Substitutions in a nanobody directed at a polyhydroxyalkanoic acid system protein

A glutamate at the head of an acidic loop marks the site studied here on a polyhydroxyalkanoic acid system protein from Pseudomonadales. Nearby strands carry both acidic and basic side chains.

Target sequence: MSSIRIEREHSLGLEAARGKAEAIAARLASDFGVSSQWAGDDLELSHSAANGRIQVEEDRVRIELKLGLMLAAMKAPIQAKIERSLEKALGQA

Starting nanobody sequence: QVQLVESGGGLVQAEGSLRLSCLVSGDYEDDYSLGWYRQAPGKQREFVARIYSSGKIFYADSVRGRFTISKDNSKKTLYLQMGSLQPEDTAVYYCRLRDWKSYWGQGTQVTVSS

Modelled complex:
């Protein structure tokens, strides 16, 4: 099982970062059909061929996505899209 | 598998102090955080304090200056020193460890009487 792990620092604080996590999850839903649900400060991600979470912290965000066999070959393009979404969410005004 | 066991709760008078402990066992990744959350009756669970493996510390505004989070790595124990306690601090306090996963303790009751 392949896994993607991405971490980025931010200076937004917890509440604003939760909103950014929702934006990332919405892009994942649009691009890959991933559903999401909050559990505390974790936004749990579900898909028939993948699962994971976006962890929201005061000064960083962590994304872990475990890919099933059907998506394992797509790891690099999926990771690149997540990284772009994260940069847009955390780095843009 | 990670297990978290809180202790040190109890009944205390307003302006009093308590020290909570959380014993951490099991395997978790090196880049982690340990924290305290609390839930008062009829309210949502809220963040209290967090300490990262780097040593960086964060507090909720409502407790800053009154509570101190710390850890003892040799004893694998997280602490919360609570001072200047008020009735509003009455809640079940939960220990949490978070690496790329999240683990919760079962909670310890703190009751502050006026």
């Amino acid at each position: 099982m392949s896994s993607i792990r991405i971490e980025r620092e931010h200076s937004l604080g917890l509440e604003a970062a939760r909103g950014k996590a929702e934006a990332i999850a919405a892009r994942l839903a649009s691009d890959f059909g991933v559903s999401s649900q909050w559990a505390g400060d974790d936004l749990e991600l579900s898909h028939s061929a993948a699962n994971g979470r976006i962890q929201v912290e005061e000064d960083r965000v962590r994304i872990e996505l475990k890919l099933g066999l059907m998506l394992a070959a797509m790891k690099a393009p999926i990771q690149a899209k997540i990284e772009r979404s994260l940069e847009k969410a955390l780095g843009q005004a | 598998q990670v297990q978290l066991v809180e202790s040190g709760g109890g009944l205390v008078q307003a302006e009093g102090s308590l020290r909570l402990s959380c014993l951490v066992s099991g395997d978790y990744e090196d880049d982690y955080s340990l924290g305290w959350y609390r839930q008062a009756p009829g309210k949502q669970r809220e963040f209290v304090a967090r300490i990262y493996s780097s040593g960086k510390i964060f507090y909720a505004d409502s407790v800053r200056g009154r509570f101190t989070i710390s850890k003892d790595n040799s004893k694998k124990t997280l602490y919360l020193q609570m001072g200047s306690l008020q009735p509003e601090d009455t809640a079940v306090y939960y220990c949490r460890l978070r690496d790329w996963k999240s683990y919760w303790g079962q909670g310890t009751q703190v009751t502050v009487s006026s």

All structures and outcomes come from computation, with none measured experimentally. Numbering runs sequentially along each chain rather than by an antibody scheme, and every substitution is in the binder.

The first design changes Y to R at position 52 in CDR2, where tyrosine hydrogen-bonds to target E57 and E58 and rests against E57. This variant is predicted to bind more tightly than the starting nanobody and becomes the current lead. Arginine forms salt bridges with target E57 and D59 and lies against target R60, while binder R50 gains packing with E57. Attraction to the acidic loop probably outweighs repulsion from R60.

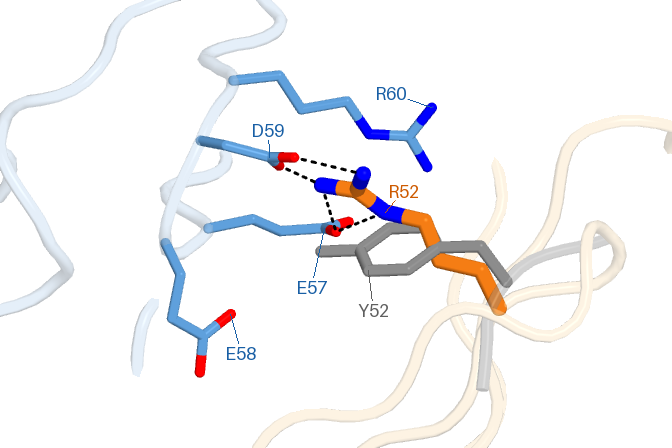
Y to R at position 52, with the old side chain gray, the new one orange and target E57, E58, D59 and R60 blue. Throughout, dashed lines are the polar contacts of just the one model drawn; a bond that most other predictions lack is treated as absent in the text.

Next comes S to E at position 33 in CDR1, where serine grazes target E57. Predicted binding trails that of the current lead. Glutamate sits near target E57 and E58, suggesting charge repulsion, and the contacts lost include the salt bridge from binder R98 to E57.

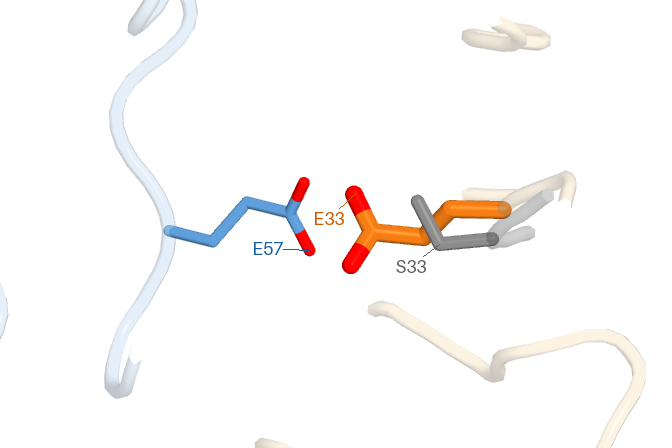
S to E at position 33, beside target E57.

In CDR3, S to A at position 102 replaces a serine in faint contact with target D42 and Q55. With this substitution, modelled binding holds steady, and the lead is unchanged. Alanine also makes little contact. Binder Y37 and W104 settle against target G40, perhaps offsetting a lost backbone hydrogen bond between binder W100 and target Q55.

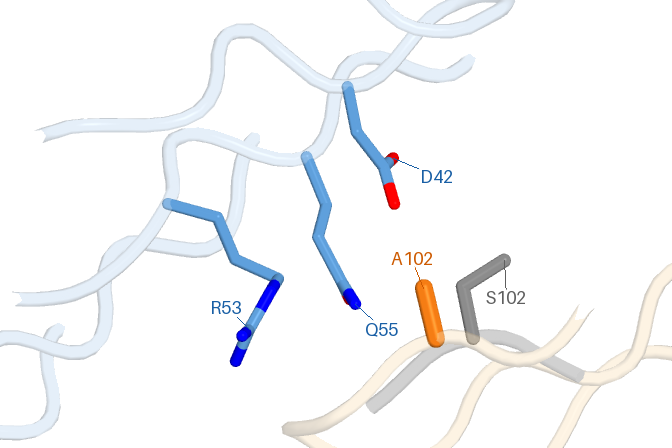
S to A at position 102, with target D42, R53 and Q55.

Substituting R to M at position 96 in CDR3 replaces an arginine that forms a salt bridge with target D42. The prediction is that binding improves, and this design becomes the current lead. Methionine only brushes D42, but binder Y37 gains packing against target D41, and binder S102 now hydrogen-bonds to target D42 and Q55. The benefit may come from these neighbours fitting more closely.

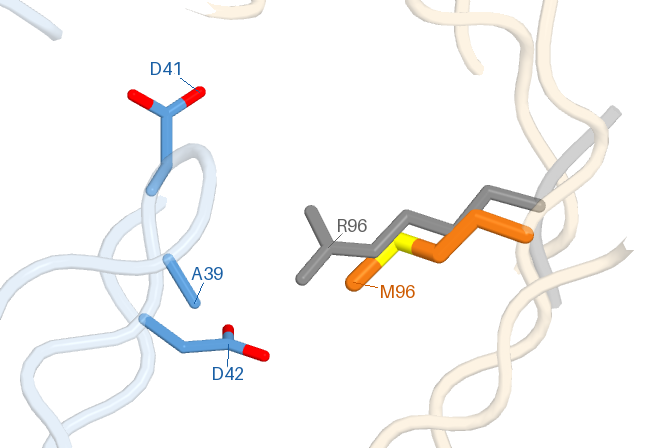
R to M at position 96, with target A39, D41 and D42.

In this background, S to Q at position 102 exchanges the serine bonded to target D42 and Q55. The variant likely ranks alongside the current lead and is not adopted. Glutamine lies against D42 and hydrogen-bonds to the backbone of target A39, apparently an even trade.

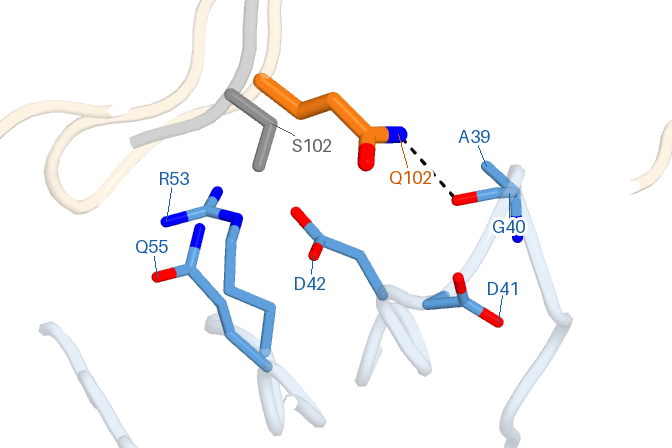
S to Q at position 102, with target residues including A39, D42 and Q55.

The substitution E to L at position 29 in CDR1 replaces the salt-bridge partner of target R5. If tested, it is expected to come out level with the current lead, which keeps glutamate. Leucine scarcely reaches R5, so the ion pair seems to contribute little overall.

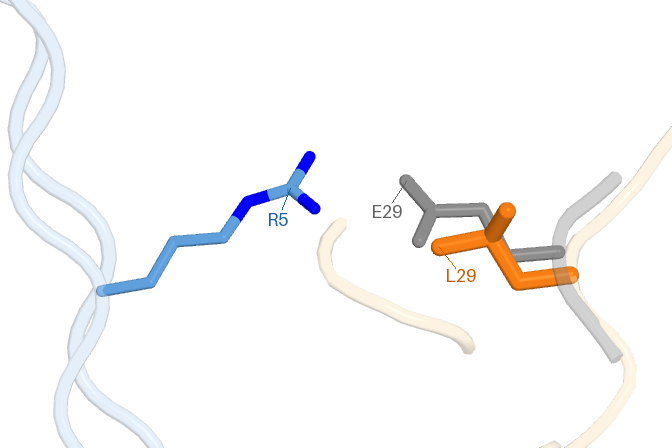
E to L at position 29, beside target R5.

In CDR2, F to Y at position 58 adds a hydroxyl to a ring resting on target E58 and D59. The variant is predicted to bind about as tightly as the current lead and is set aside. Tyrosine keeps the packing and adds a hydrogen bond to D59, which may merely replace one to water.

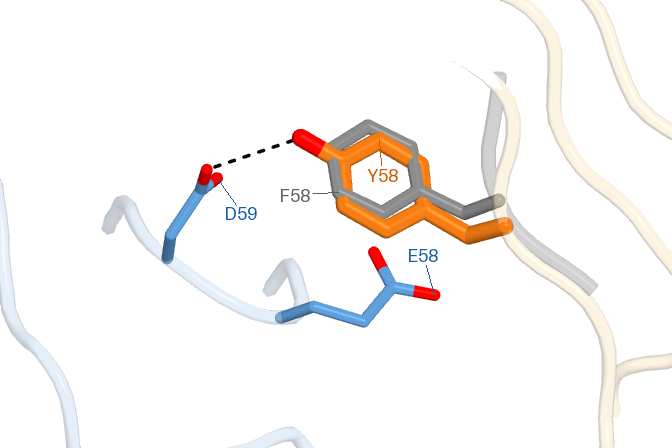
F to Y at position 58, with target E58 and D59.

Another design changes R to A at position 98 in CDR3. On the target, this arginine forms salt bridges with D42 and E57, hydrogen-bonds to the backbone of D41 and V56, and lies along Q55 and E57. Computed binding resembles that of the current lead, which stays in place. Alanine retains only a light touch on Q55, and the contacts do not explain why so much can be lost harmlessly.

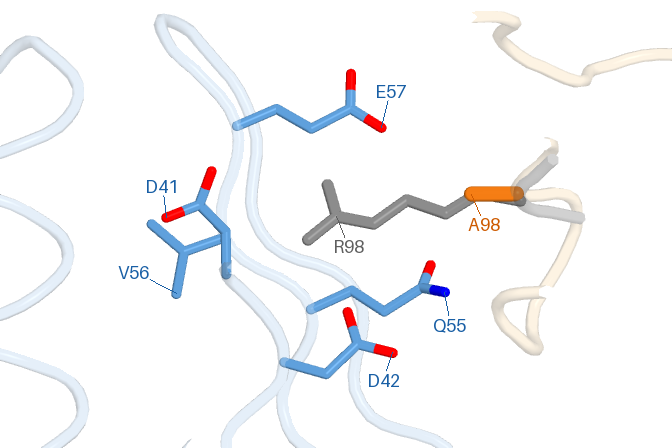
R to A at position 98, with target D41, D42, Q55, V56 and E57.

Also in CDR3, K to R at position 101 replaces a lysine that sits near the like charges of target R5 and K66 and makes a backbone hydrogen bond to target Q55. Predicted binding holds steady, so lysine stays. Arginine keeps that bond and remains near K66, as might be expected of a conservative exchange.

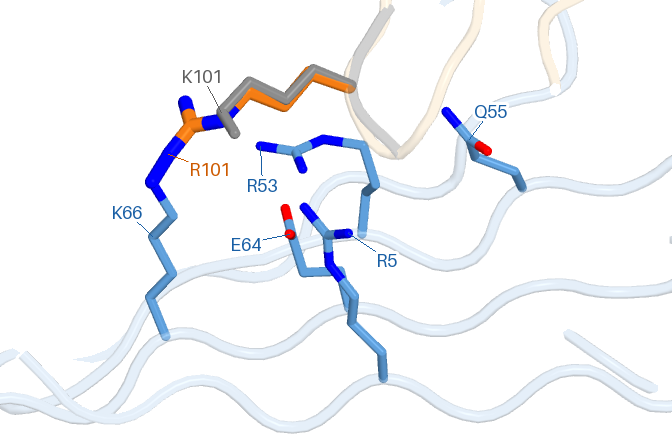
K to R at position 101, with target residues including R5, Q55 and K66.

The substitution R to V at position 98 puts a branched side chain in place of the arginine spanning target D42 and E57. Here the prediction is that binding deteriorates. Valine only skims target Q55 and E57, while binder W100 loses contact with target I63 and binder K101 loses its backbone bond to Q55. Since alanine is tolerated, branching near the backbone may be displacing CDR3.

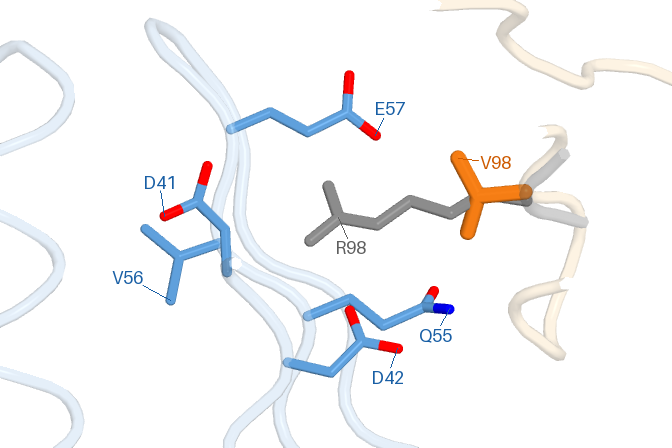
R to V at position 98, with target D41, D42, Q55, V56 and E57.

With M to Y at position 96, a ring replaces the methionine that brushes target D42. The variant likely ranks level with the current lead, and methionine is kept. Tyrosine hydrogen-bonds to D42 without evident gain, suggesting that a direct bond from this position matters little.

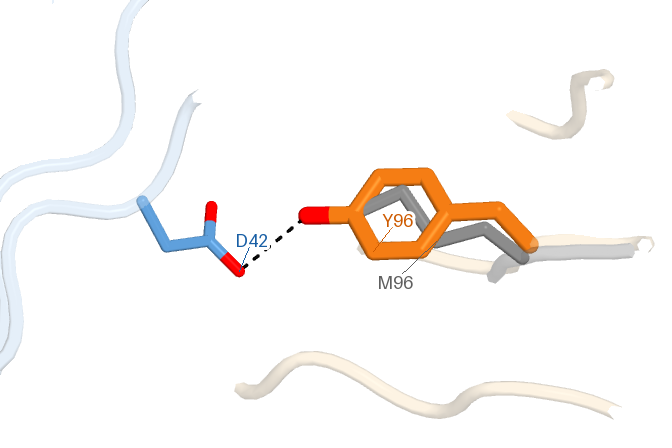
M to Y at position 96, beside target D42.

Changing S to M at position 102 removes the hydroxyl bonded to target D42 and Q55. This design is expected to come out behind the current lead. Methionine leans on D42, and the contacts of binder W100 with target I63 and binder K101 with Q55 disappear. Given the tolerance of alanine and glutamine, the likely problem is bulk without polarity in a polar setting.

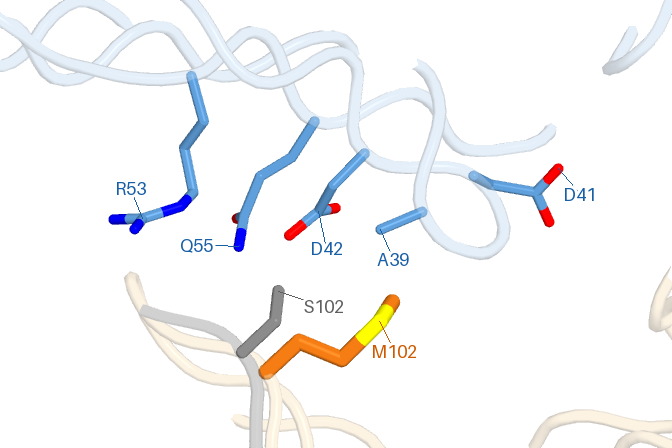
S to M at position 102, with target residues including D42, R53 and Q55.

The substitution R to Y at position 98 exchanges the arginine between target D42 and E57 for an aromatic residue. The variant is predicted to bind far less tightly than the current lead. Tyrosine hydrogen-bonds to target Q55 and presses against Q55 and R62. Binder S33 gains a hydrogen bond to target R60, but binder D99 loses its backbone bond to R62. A rigid ring may fit poorly where flexible arginine or small alanine is accommodated.

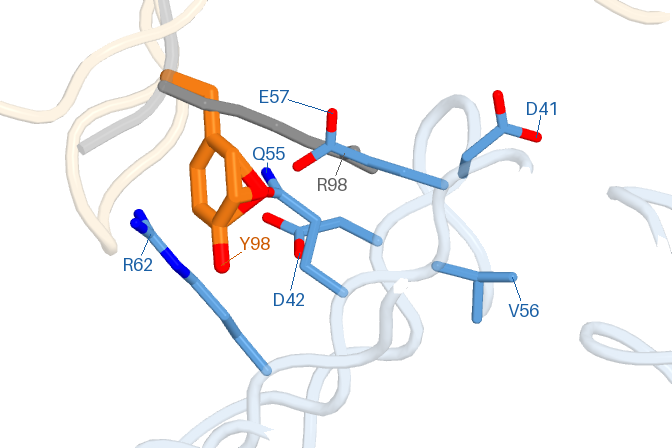
R to Y at position 98, with target residues including D42, Q55, E57 and R62.

Substituting K to S at position 101 removes the positive charge near target R5 and K66. Modelled binding resembles that of the current lead, which is retained. The backbone hydrogen bond to target Q55 persists, as it does with arginine, so the side chain appears unimportant.

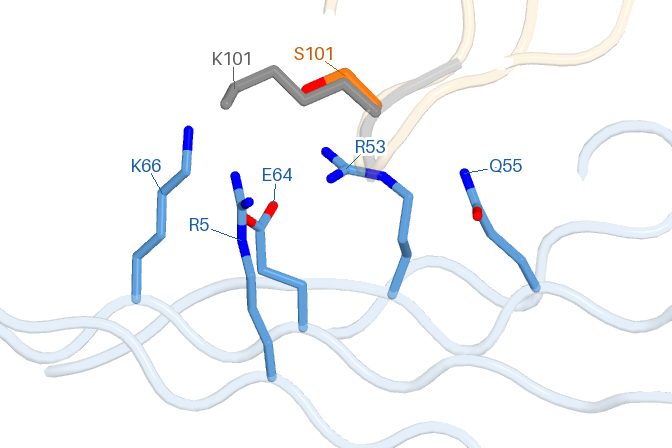
K to S at position 101, with target residues including R5, Q55 and K66.

In CDR1, S to F at position 33 replaces a serine that hydrogen-bonds to target E57 in the current lead. When phenylalanine is introduced, predicted binding declines sharply. The ring lies against E57, binder R50 loses its packing there, and binder K101 loses its backbone bond to target Q55. A large nonpolar group probably crowds the acidic loop.

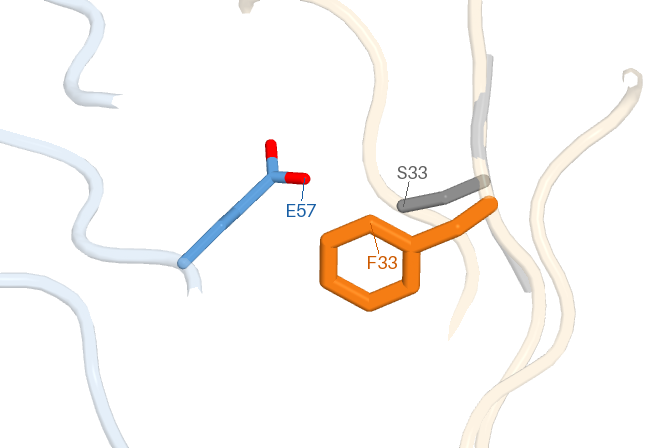
S to F at position 33, beside target E57.

The substitution W to H at position 100 shrinks a CDR3 ring that covers target R5, I6, R62, I63 and E64. The computed result is weaker binding. Histidine keeps the backbone hydrogen bond to target R53 but packs only against R5, and binder D99 loses its backbone bond to R62. The broad tryptophan ring seems better able to span these strands.

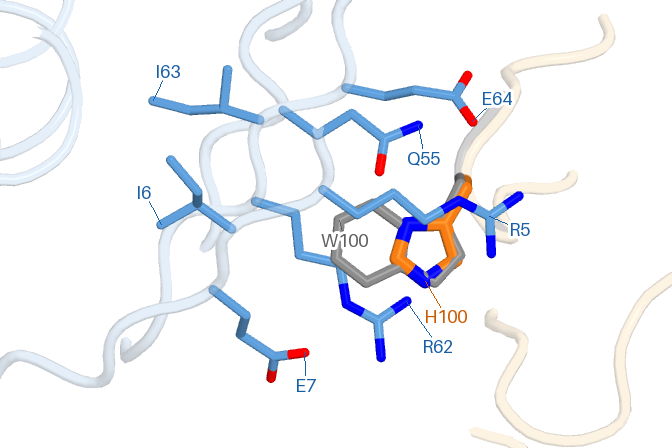
W to H at position 100, with target residues including R5, I6, R62, I63 and E64.

Changing S to G at position 33 deletes the side chain bonded to target E57. The variant likely ranks alongside the current lead and is not carried forward. Glycine makes no lasting target contact, suggesting that avoiding bulk and negative charge matters more here than the hydrogen bond.

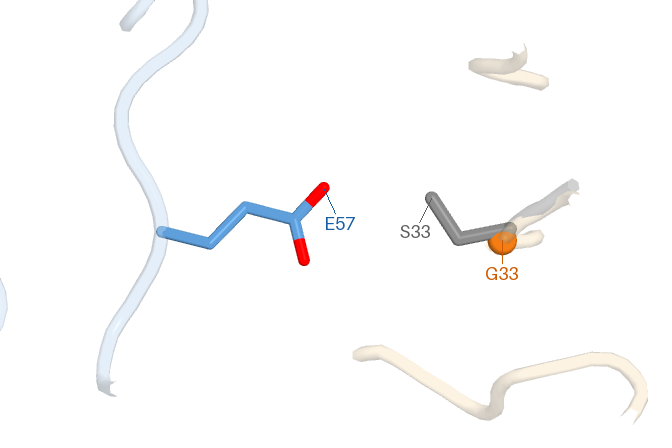
S to G at position 33, beside target E57.

The best design overall combines Y to R at position 52 with R to M at position 96. It is predicted to bind far better than the starting nanobody, although confidence in its modelled interface is moderate.

Final sequence: QVQLVESGGGLVQAEGSLRLSCLVSGDYEDDYSLGWYRQAPGKQREFVARIRSSGKIFYADSVRGRFTISKDNSKKTLYLQMGSLQPEDTAVYYCMLRDWKSYWGQGTQVTVSS

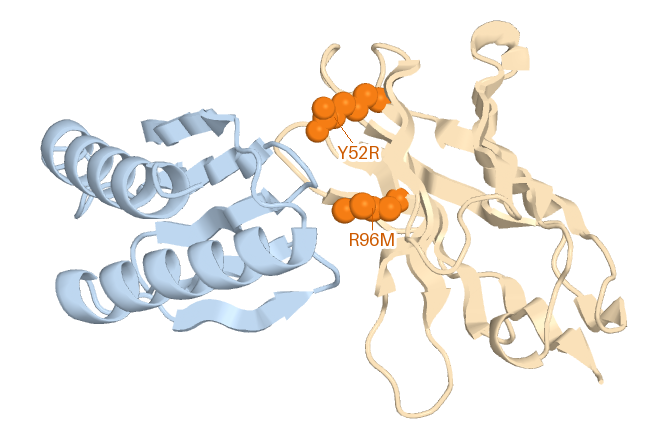
The final complex, with the target pale blue, the binder pale orange and the substituted binder side chains R52 and M96 as orange spheres.

The predictions favor a binder that meets the target loop E57 to D59 with positive charge, placing arginine at position 52 alongside binder R50 and K56, and that covers the target strands with tryptophan at position 100. They prefer uncharged methionine or tyrosine to arginine at position 96. Position 98 accepts arginine or alanine, position 33 serine or glycine, and position 102 a small or polar residue, while positions 29, 58 and 101 tolerate the substitutions tried. The predictions argue against acidic or bulky residues at position 33, valine or tyrosine at 98, a smaller ring at 100 and a long nonpolar side chain at 102.